# Redesigning a minibinder against cytidine deaminase

A glutamate in one helix of the target marked this site: it formed a hydrogen bond with a binder tyrosine, in a patch otherwise built mostly from loops. The target was cytidine deaminase from the Terrabacteria group, and the binder had 63 residues. All structures and binding effects described here were computed, not measured.

Target sequence: MLGMVIDQASLSEIERLVLQHAGQAREHAYVPYSKFQVGAAVLAEDGQIYGGCNIENAAYGSTNCAERSALYHAVSRGMKPGTFRMLAVIGETERPITPCGACRQVIAELCPPEMPVILANLQGQVMRTTVSALLPGAFTSQALESGNRDEDHEPSSKDRMRSEGETL

Starting binder: GEEIEREYERYKREVLRIAEELGMSILDAANNFIYELAQGFALDEEFPYYVRKLREFAKELEQ

In silico complex, binder last:
């Protein structure tokens, strides 16, 4: 685990709001091929929250992840790379979802390295991390320096992939 | 055929690596990998096969 898993009830008001937007965006995911719905939301410096969901496409290279959708949405509305304040990502996983490798690279390019990232599942579990901790080959040096793995985590729930009729 | 099976074997190894490095269940790692794989794949042919196989693999290992 890259960081400590905590209960979403301990999030601040702004953290909860950004996560709520990510959850709302997740409901719109178009995922006929994987059936794996992801939502994301980014807080811009103007106080606006921009949501995005993953949108799959049969054509090579046309699928877009939730994180990328949210960031592209914000930039397309005039927000400048490097000015974002927080990103939340949510999916139906046993532990808080982790962004994919390609999404980590996009996040690293568009977002400040110290920007908080909130990762969540649908069971009320959350993990706080930062953009820099999500870099490729994510050796958890920043996570180890700021909080470490000696704290307990609650990894007990299995992921349930029930959208589109799948049961896991 | 043979290339699909080679790729599936490689994907299984990646799923196991992700699960170990990040301390997550095999199923969570499979879904994380599927989420990434979708970014660089044409999704209407072999991809649903890999999705099904990787989830079956994860379920078998989690007993």
């Amino acid at each position: 685990m890259l960081g400590m898993v905590i209960d979403q009830a301990s999030l601040s008001e702004i953290e909860r709001l950004v996560l709520q937007h990510a959850g709302q965006a997740r409901e719109h995911a178009y995922v006929p091929y994987s059936k794996f719905q992801v939502g994301a939301a980014v807080l811009a410096e103007d106080g606006q929250i921009y949501g995005g969901c993953n949108i799959e496409n049969a054509a090579y290279g046309s699928t877009n992840c939730a994180e990328r959708s949210a960031l592209y949405h914000a930039v397309s509305r005039g927000m400048k790379p490097g000015t974002f304040r927080m990103l939340a990502v949510i999916g139906e996983t046993e532990r808080p979802i982790t962004p994919c490798g390609a999404c980590r690279q996009v996040i690293a390019e568009l977002c400040p390295p110290e920007m908080p990232v909130i990762l969540a599942n649908l069971q009320g579990q959350v993990m706080r991390t930062t953009v820099s901790a999500l870099l490729p080959g994510a050796f958890t040096s920043q996570a180890l320096e700021s909080g470490n793995r000696d704290e307990d985590h609650e990894p007990s729930s299995k992921d349930r992939m029930r959208s589109e009729g799948e049961t896991l | 055929g043979e290339e699909i099976e080679r790729e599936y074997e490689r994907y299984k190894r990646e799923v196991l690596r992700i699960a170990e490095e990040l301390g997550m269940s095999i199923l969570d790692a499979a879904n994380n990998f599927i989420y990434e794989l979708a970014q660089g794949f044409a999704l209407d042919e072999e991809f649903p096969y890999y999705v099904r196989k990787l989830r079956e693999f994860a379920k078998e290992l989690e007993q």

That tyrosine, Tyr35 in binder helix 2, met target Glu67 and lay against target Phe36, Val38, Asn54 and Cys65. Each variant was made from the best design so far, called the parent.

## 1. D44L

Binder Asp44, in the loop after helix 2, rested against target Ala58. With D44L, the binder ranked below the parent in predicted binding. Leu44 only grazed target Tyr33 and Ala58, and although helix 2 gained some packing, binder Gly23 lost its backbone hydrogen bond to target Arg95. The hydrophobic side chain apparently found little to cover.

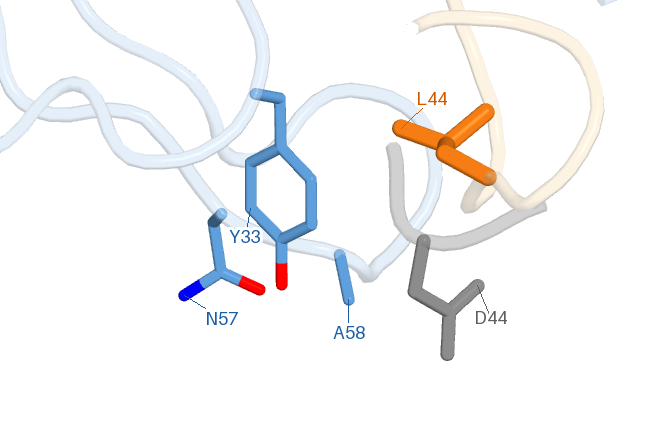
D44L near target Tyr33, Asn57 and Ala58 (blue), with the old side chain gray, the new one orange and the old binder laid onto the new pose. Each close-up shows one of several predicted models, with close polar atoms joined by dashes; the discussion ignores those that don't recur across predictions.

## 2. S25T+F47I

Binder Ser25 hydrogen-bonded to target Glu94, while Phe47 in helix 3 lay against target Tyr33 and Ser34. Versus the parent, S25T+F47I was predicted to be a far weaker binder. No reliable bound arrangement emerged. Losing the broad aromatic ring may have mattered, but the replacements were not tested separately.

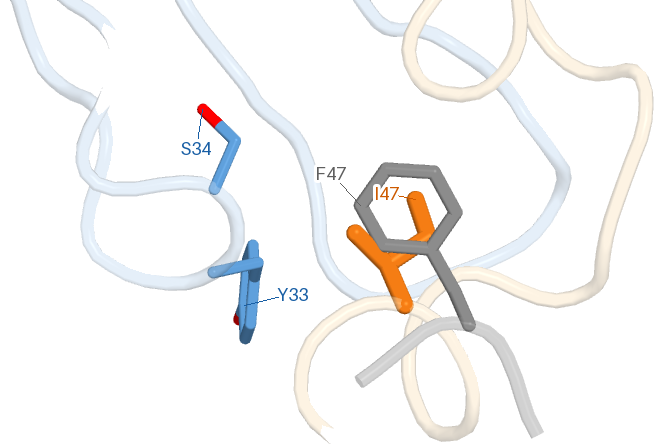
F47I beside target Tyr33 and Ser34.

## 3. L22E

Leu22 in binder helix 1 made only glancing contact with target Met1, Thr98 and Arg104. Following L22E, the target was expected to be bound better than by the parent. The binder shifted, and Glu22 formed a salt bridge with Arg104, whose positive charge probably suited a carboxylate better than a hydrocarbon. This variant became the parent.

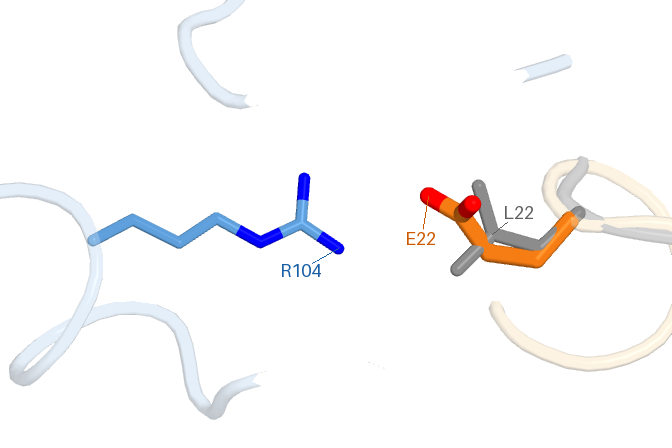
L22E and target Arg104, with the old binder laid onto the new pose.

## 4. A38P

Ala38 in binder helix 2 hydrogen-bonded through its backbone to target Thr63. A38P greatly weakened predicted binding, and the binder could not be placed with confidence. Proline lacks an amide hydrogen and its ring crowds the preceding turn, so it may have distorted the helix.

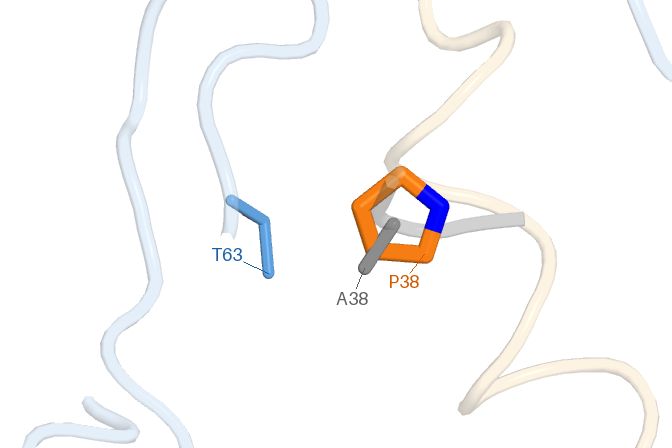
A38P beside target Thr63.

## 5. F41M+A42Y

In the binder loop, Phe41 skimmed target residues Ala58 through Gly61, and Ala42 rested on target Tyr60. The F41M+A42Y mutant looked like an improvement in the predictions and became the parent. Met41 remained peripheral, but the pose shifted, Tyr42 covered target Ala59 as well as Tyr60, and binder Leu43 gained packing against target Ala58. A closer fit between the loops may have helped, though neither replacement could be credited alone.

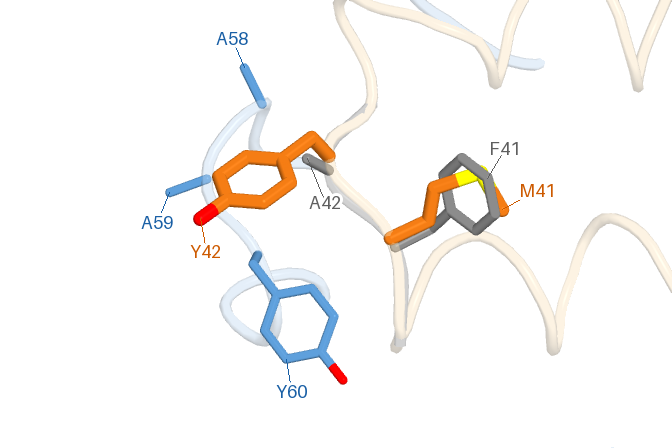
F41M+A42Y near target Ala58, Ala59 and Tyr60.

## 6. Y42P

Binder Tyr42 lay across target Ala59 and Tyr60. With Y42P, the binder ranked alongside the parent in computed binding, and the parent was kept. Pro42 retained only the Tyr60 contact, suggesting that neither the aromatic ring nor its reach to Ala59 was essential.

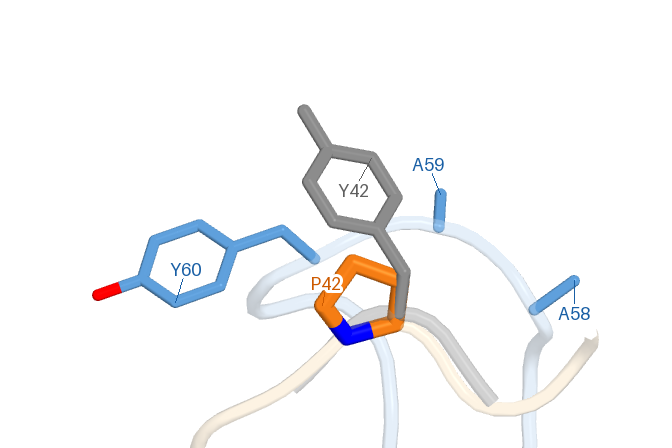
Y42P near target Ala58, Ala59 and Tyr60.

## 7. E22D+F47E

Binder Glu22 paired with target Arg104, and binder Phe47 covered target Tyr33 and Ser34. Versus the parent, E22D+F47E was modelled as a much weaker binder, with no trustworthy pose. The shorter aspartate might have reached Arg104 poorly, and glutamate put a charge where a nonpolar ring had been. Both variants that removed Phe47 fared badly, but each carried another replacement.

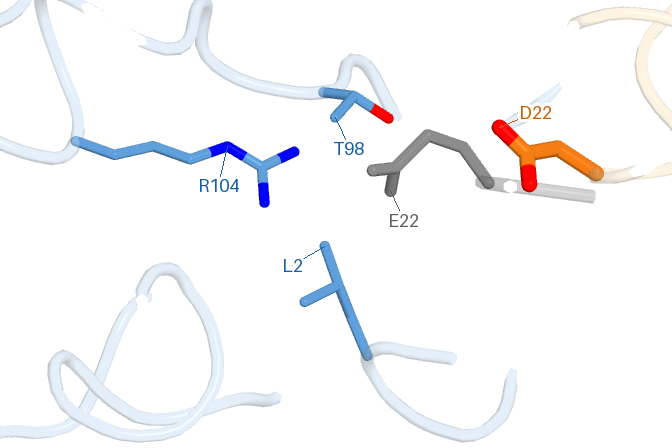
E22D near target Leu2, Thr98 and Arg104.

## 8. A38I+M41F

Binder Ala38 made its backbone hydrogen bond to target Thr63, while Met41 brushed the target loop around Tyr60. Following A38I+M41F, the target was expected to be bound far worse than by the parent. Ile38 pressed against target Glu56 and Thr63 without that bond, and Phe41 made little contact. Losses elsewhere included the salt bridge to target Arg104 and the hydrogen bond from binder Asn32 to target Thr98. Extra bulk at position 38 may have unseated the helix, although M41F could have contributed.

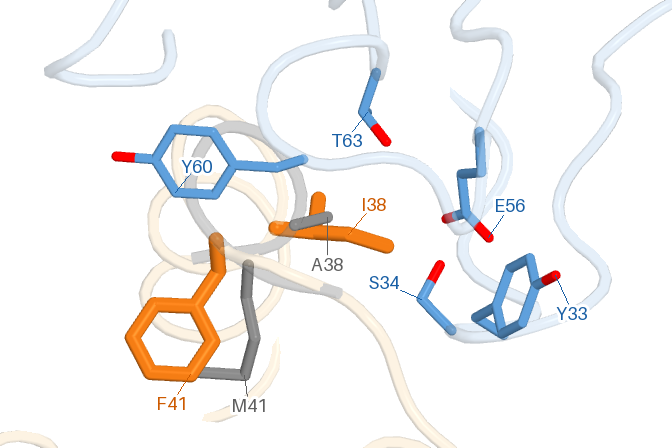
A38I+M41F among target Tyr33, Ser34, Glu56, Tyr60 and Thr63.

## 9. Y42P+L43D

Binder Tyr42 touched target Ala59 and Tyr60. Its neighbour Leu43 nestled among target Tyr33, Glu56, Asn57 and Ala58, sharing a backbone hydrogen bond with the last. Y42P+L43D sharply weakened modelled binding. Both new residues merely grazed Tyr60. Since Y42P alone had been neutral, L43D was the likely cause: aspartate is costly to bury, especially near an acid such as Glu56.

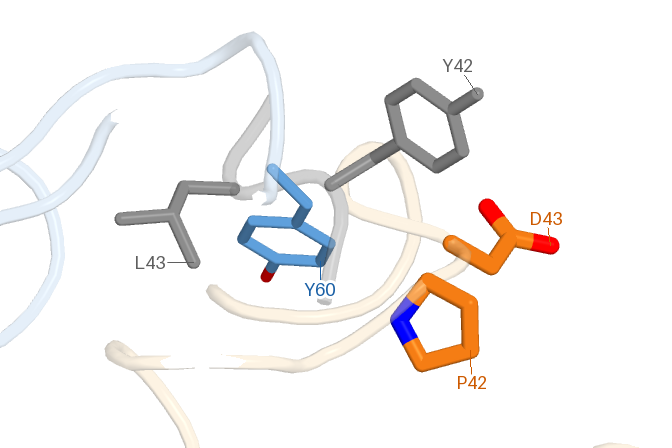
Y42P+L43D and target Tyr60, with the old binder laid onto the new pose.

## 10. S25P+Y42P

Binder Ser25, in the loop before helix 2, hydrogen-bonded to target Glu94, and Tyr42 lay on target Ala59 and Tyr60. The S25P+Y42P mutant looked like a gain in predicted binding and became the parent. Pro25 packed against target Glu94 and Arg95, Pro42 kept the Tyr60 contact, and the charge of binder Asp28 no longer sat close to that of Glu94. The neutral result for Y42P alone pointed to S25P, which perhaps stiffened the loop and eased that repulsion.

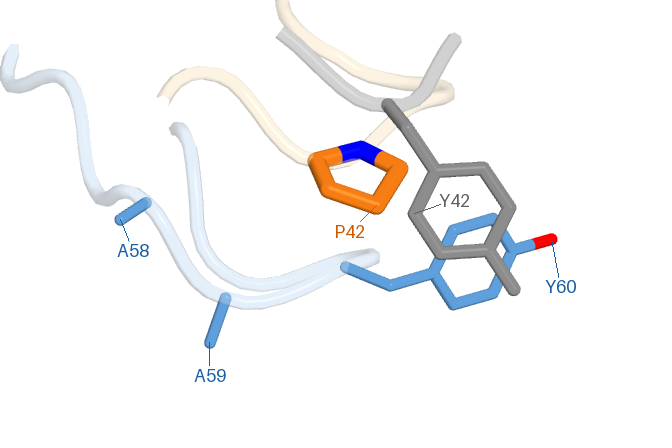
Y42P beside target Ala58, Ala59 and Tyr60.

## 11. A38P+G40Q

The backbone of binder Ala38 bonded to target Thr63, and binder Gly40 scarcely reached target Tyr60. With A38P+G40Q, the binder ranked below the parent in predicted affinity. Pro38 touched Thr63 without the hydrogen bond, a plausible source of the loss, while Gln40 still only brushed Tyr60.

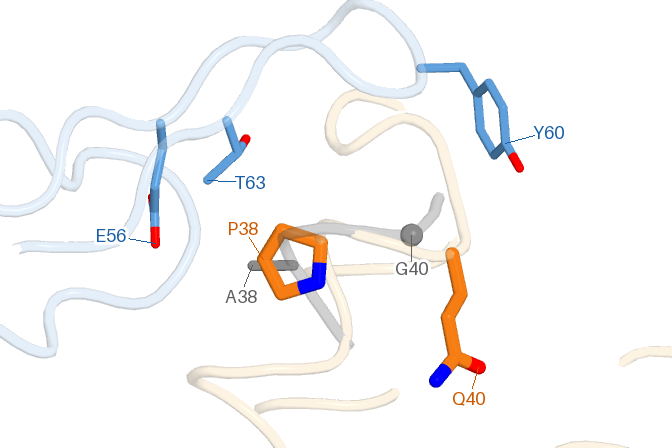
A38P+G40Q near target Glu56, Tyr60 and Thr63.

## 12. E36D

Glu36 in binder helix 2 lay against target Cys100 and hydrogen-bonded to the backbone of Gly101. Versus the parent, E36D was predicted to be about as good a binder, and it was not retained. Asp36 leaned on Gly101 and bonded to the backbone of target Ala102, so the shorter acid seemed to find an equivalent partner.

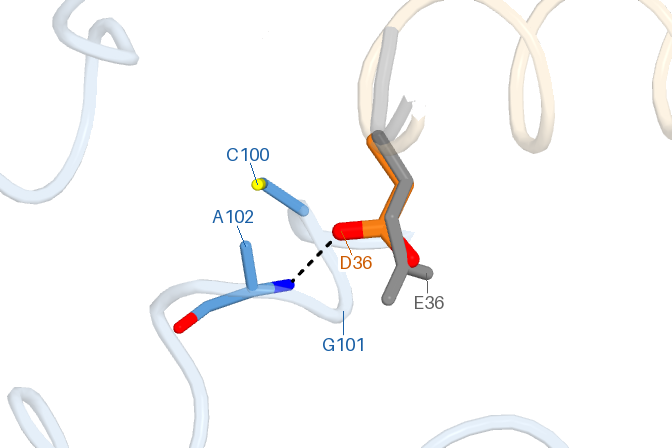
E36D beside target Cys100, Gly101 and Ala102.

## 13. A38P

In the current parent, binder Ala38 still held its backbone bond to target Thr63. Following A38P, the target was expected to be bound far more weakly. As in variant 4, no dependable pose appeared, consistent with a disturbed helix. The contacts did not explain why the loss had been milder alongside G40Q.

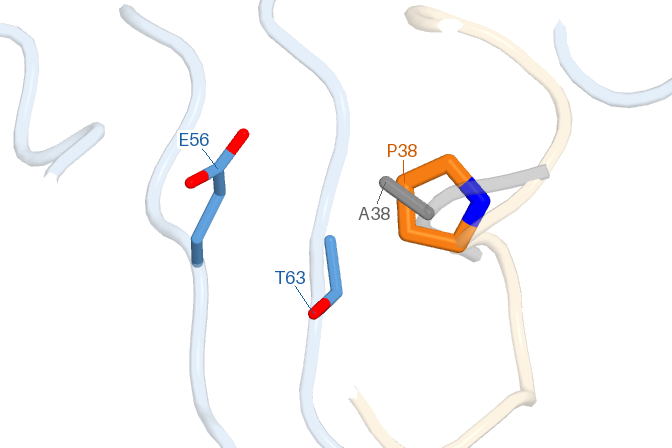
A38P near target Glu56 and Thr63.

## 14. I4V+N31L

Ile4 in binder helix 1 had no lasting contact with the target, while Asn31 in helix 2 rested on target Phe36. I4V+N31L left computed binding essentially unchanged, and the parent stayed. Val4 remained outside the interface and Leu31 kept the Phe36 contact, which apparently did not require an amide.

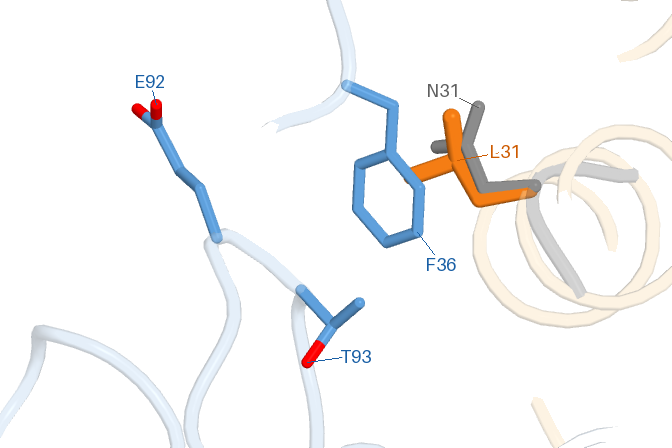
N31L near target Phe36, Glu92 and Thr93.

## 15. E36S+L43Y

Binder Glu36 engaged target Cys100 and Gly101, while Leu43 sat among target Tyr33, Glu56 and Asn57 and bonded to the Ala58 backbone. The E36S+L43Y mutant looked like a large step backward in the predictions. Ser36 touched Cys100 but lost the hydrogen bond. Tyr43 found no stable contact, and binder Pro42 and Asp44 lost their packing too. Tyrosine was perhaps too large for the leucine's niche, although its effect was not isolated.

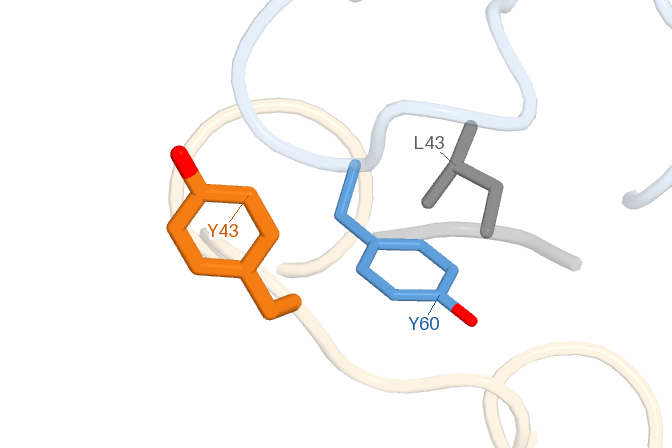
L43Y and target Tyr60, with the old binder laid onto the new pose.

## 16. E36D+G40Q

Binder Glu36 touched target Cys100 and bonded to the Gly101 backbone, and Gly40 lay at the fringe of target Tyr60. With E36D+G40Q, the binder ranked alongside the parent in predicted binding, and neither replacement was kept. Asp36 stayed on Cys100 and bonded to the backbone of target Ala102, again a seemingly even trade, while Gln40 added no firm contact.

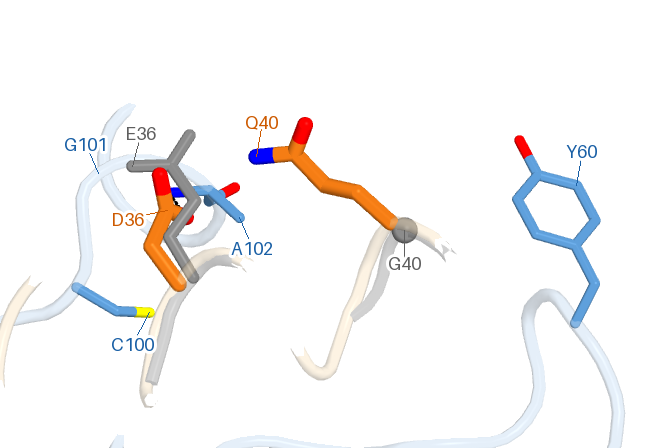
E36D+G40Q near target Tyr60, Cys100, Gly101 and Ala102.

## What the predictions favored

The best design was variant 10, which carried L22E+S25P+F41M+A42P relative to the start. It was predicted to bind far better than the starting binder, with a confidently modelled interface.

Final binder: GEEIEREYERYKREVLRIAEEEGMPILDAANNFIYELAQGMPLDEEFPYYVRKLREFAKELEQ

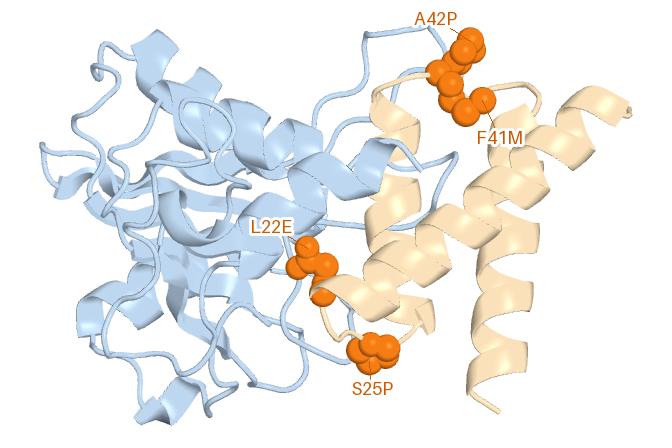
The final complex, with the target pale blue, the binder pale orange and side chains that differ from the start as orange spheres.

Binder helix 2 carried the centre of the interface. Tyr35 bonded to target Glu67 among Cys65, Cys100 and Cys103, while binder Asp28 and Asn32 bonded to the target backbone. These three binder positions were never varied, so their importance was inferred from contacts alone.

Around that centre, the predictions favored glutamate at binder position 22, facing target Arg104, and proline at 25, against target Glu94 and Arg95. They also favored keeping a small, helix-compatible alanine at 38, a nonpolar leucine at 43 and, less certainly, an aromatic ring at 47. Either acid served at 36 to bond with the target backbone, and either tyrosine or proline served at 42 against target Tyr60.

The predictions argued against proline at binder position 38, aspartate at 43 and leucine at 44. On the weaker evidence of paired replacements, they also disfavored added bulk at 38 or 43 and the removal of Phe47.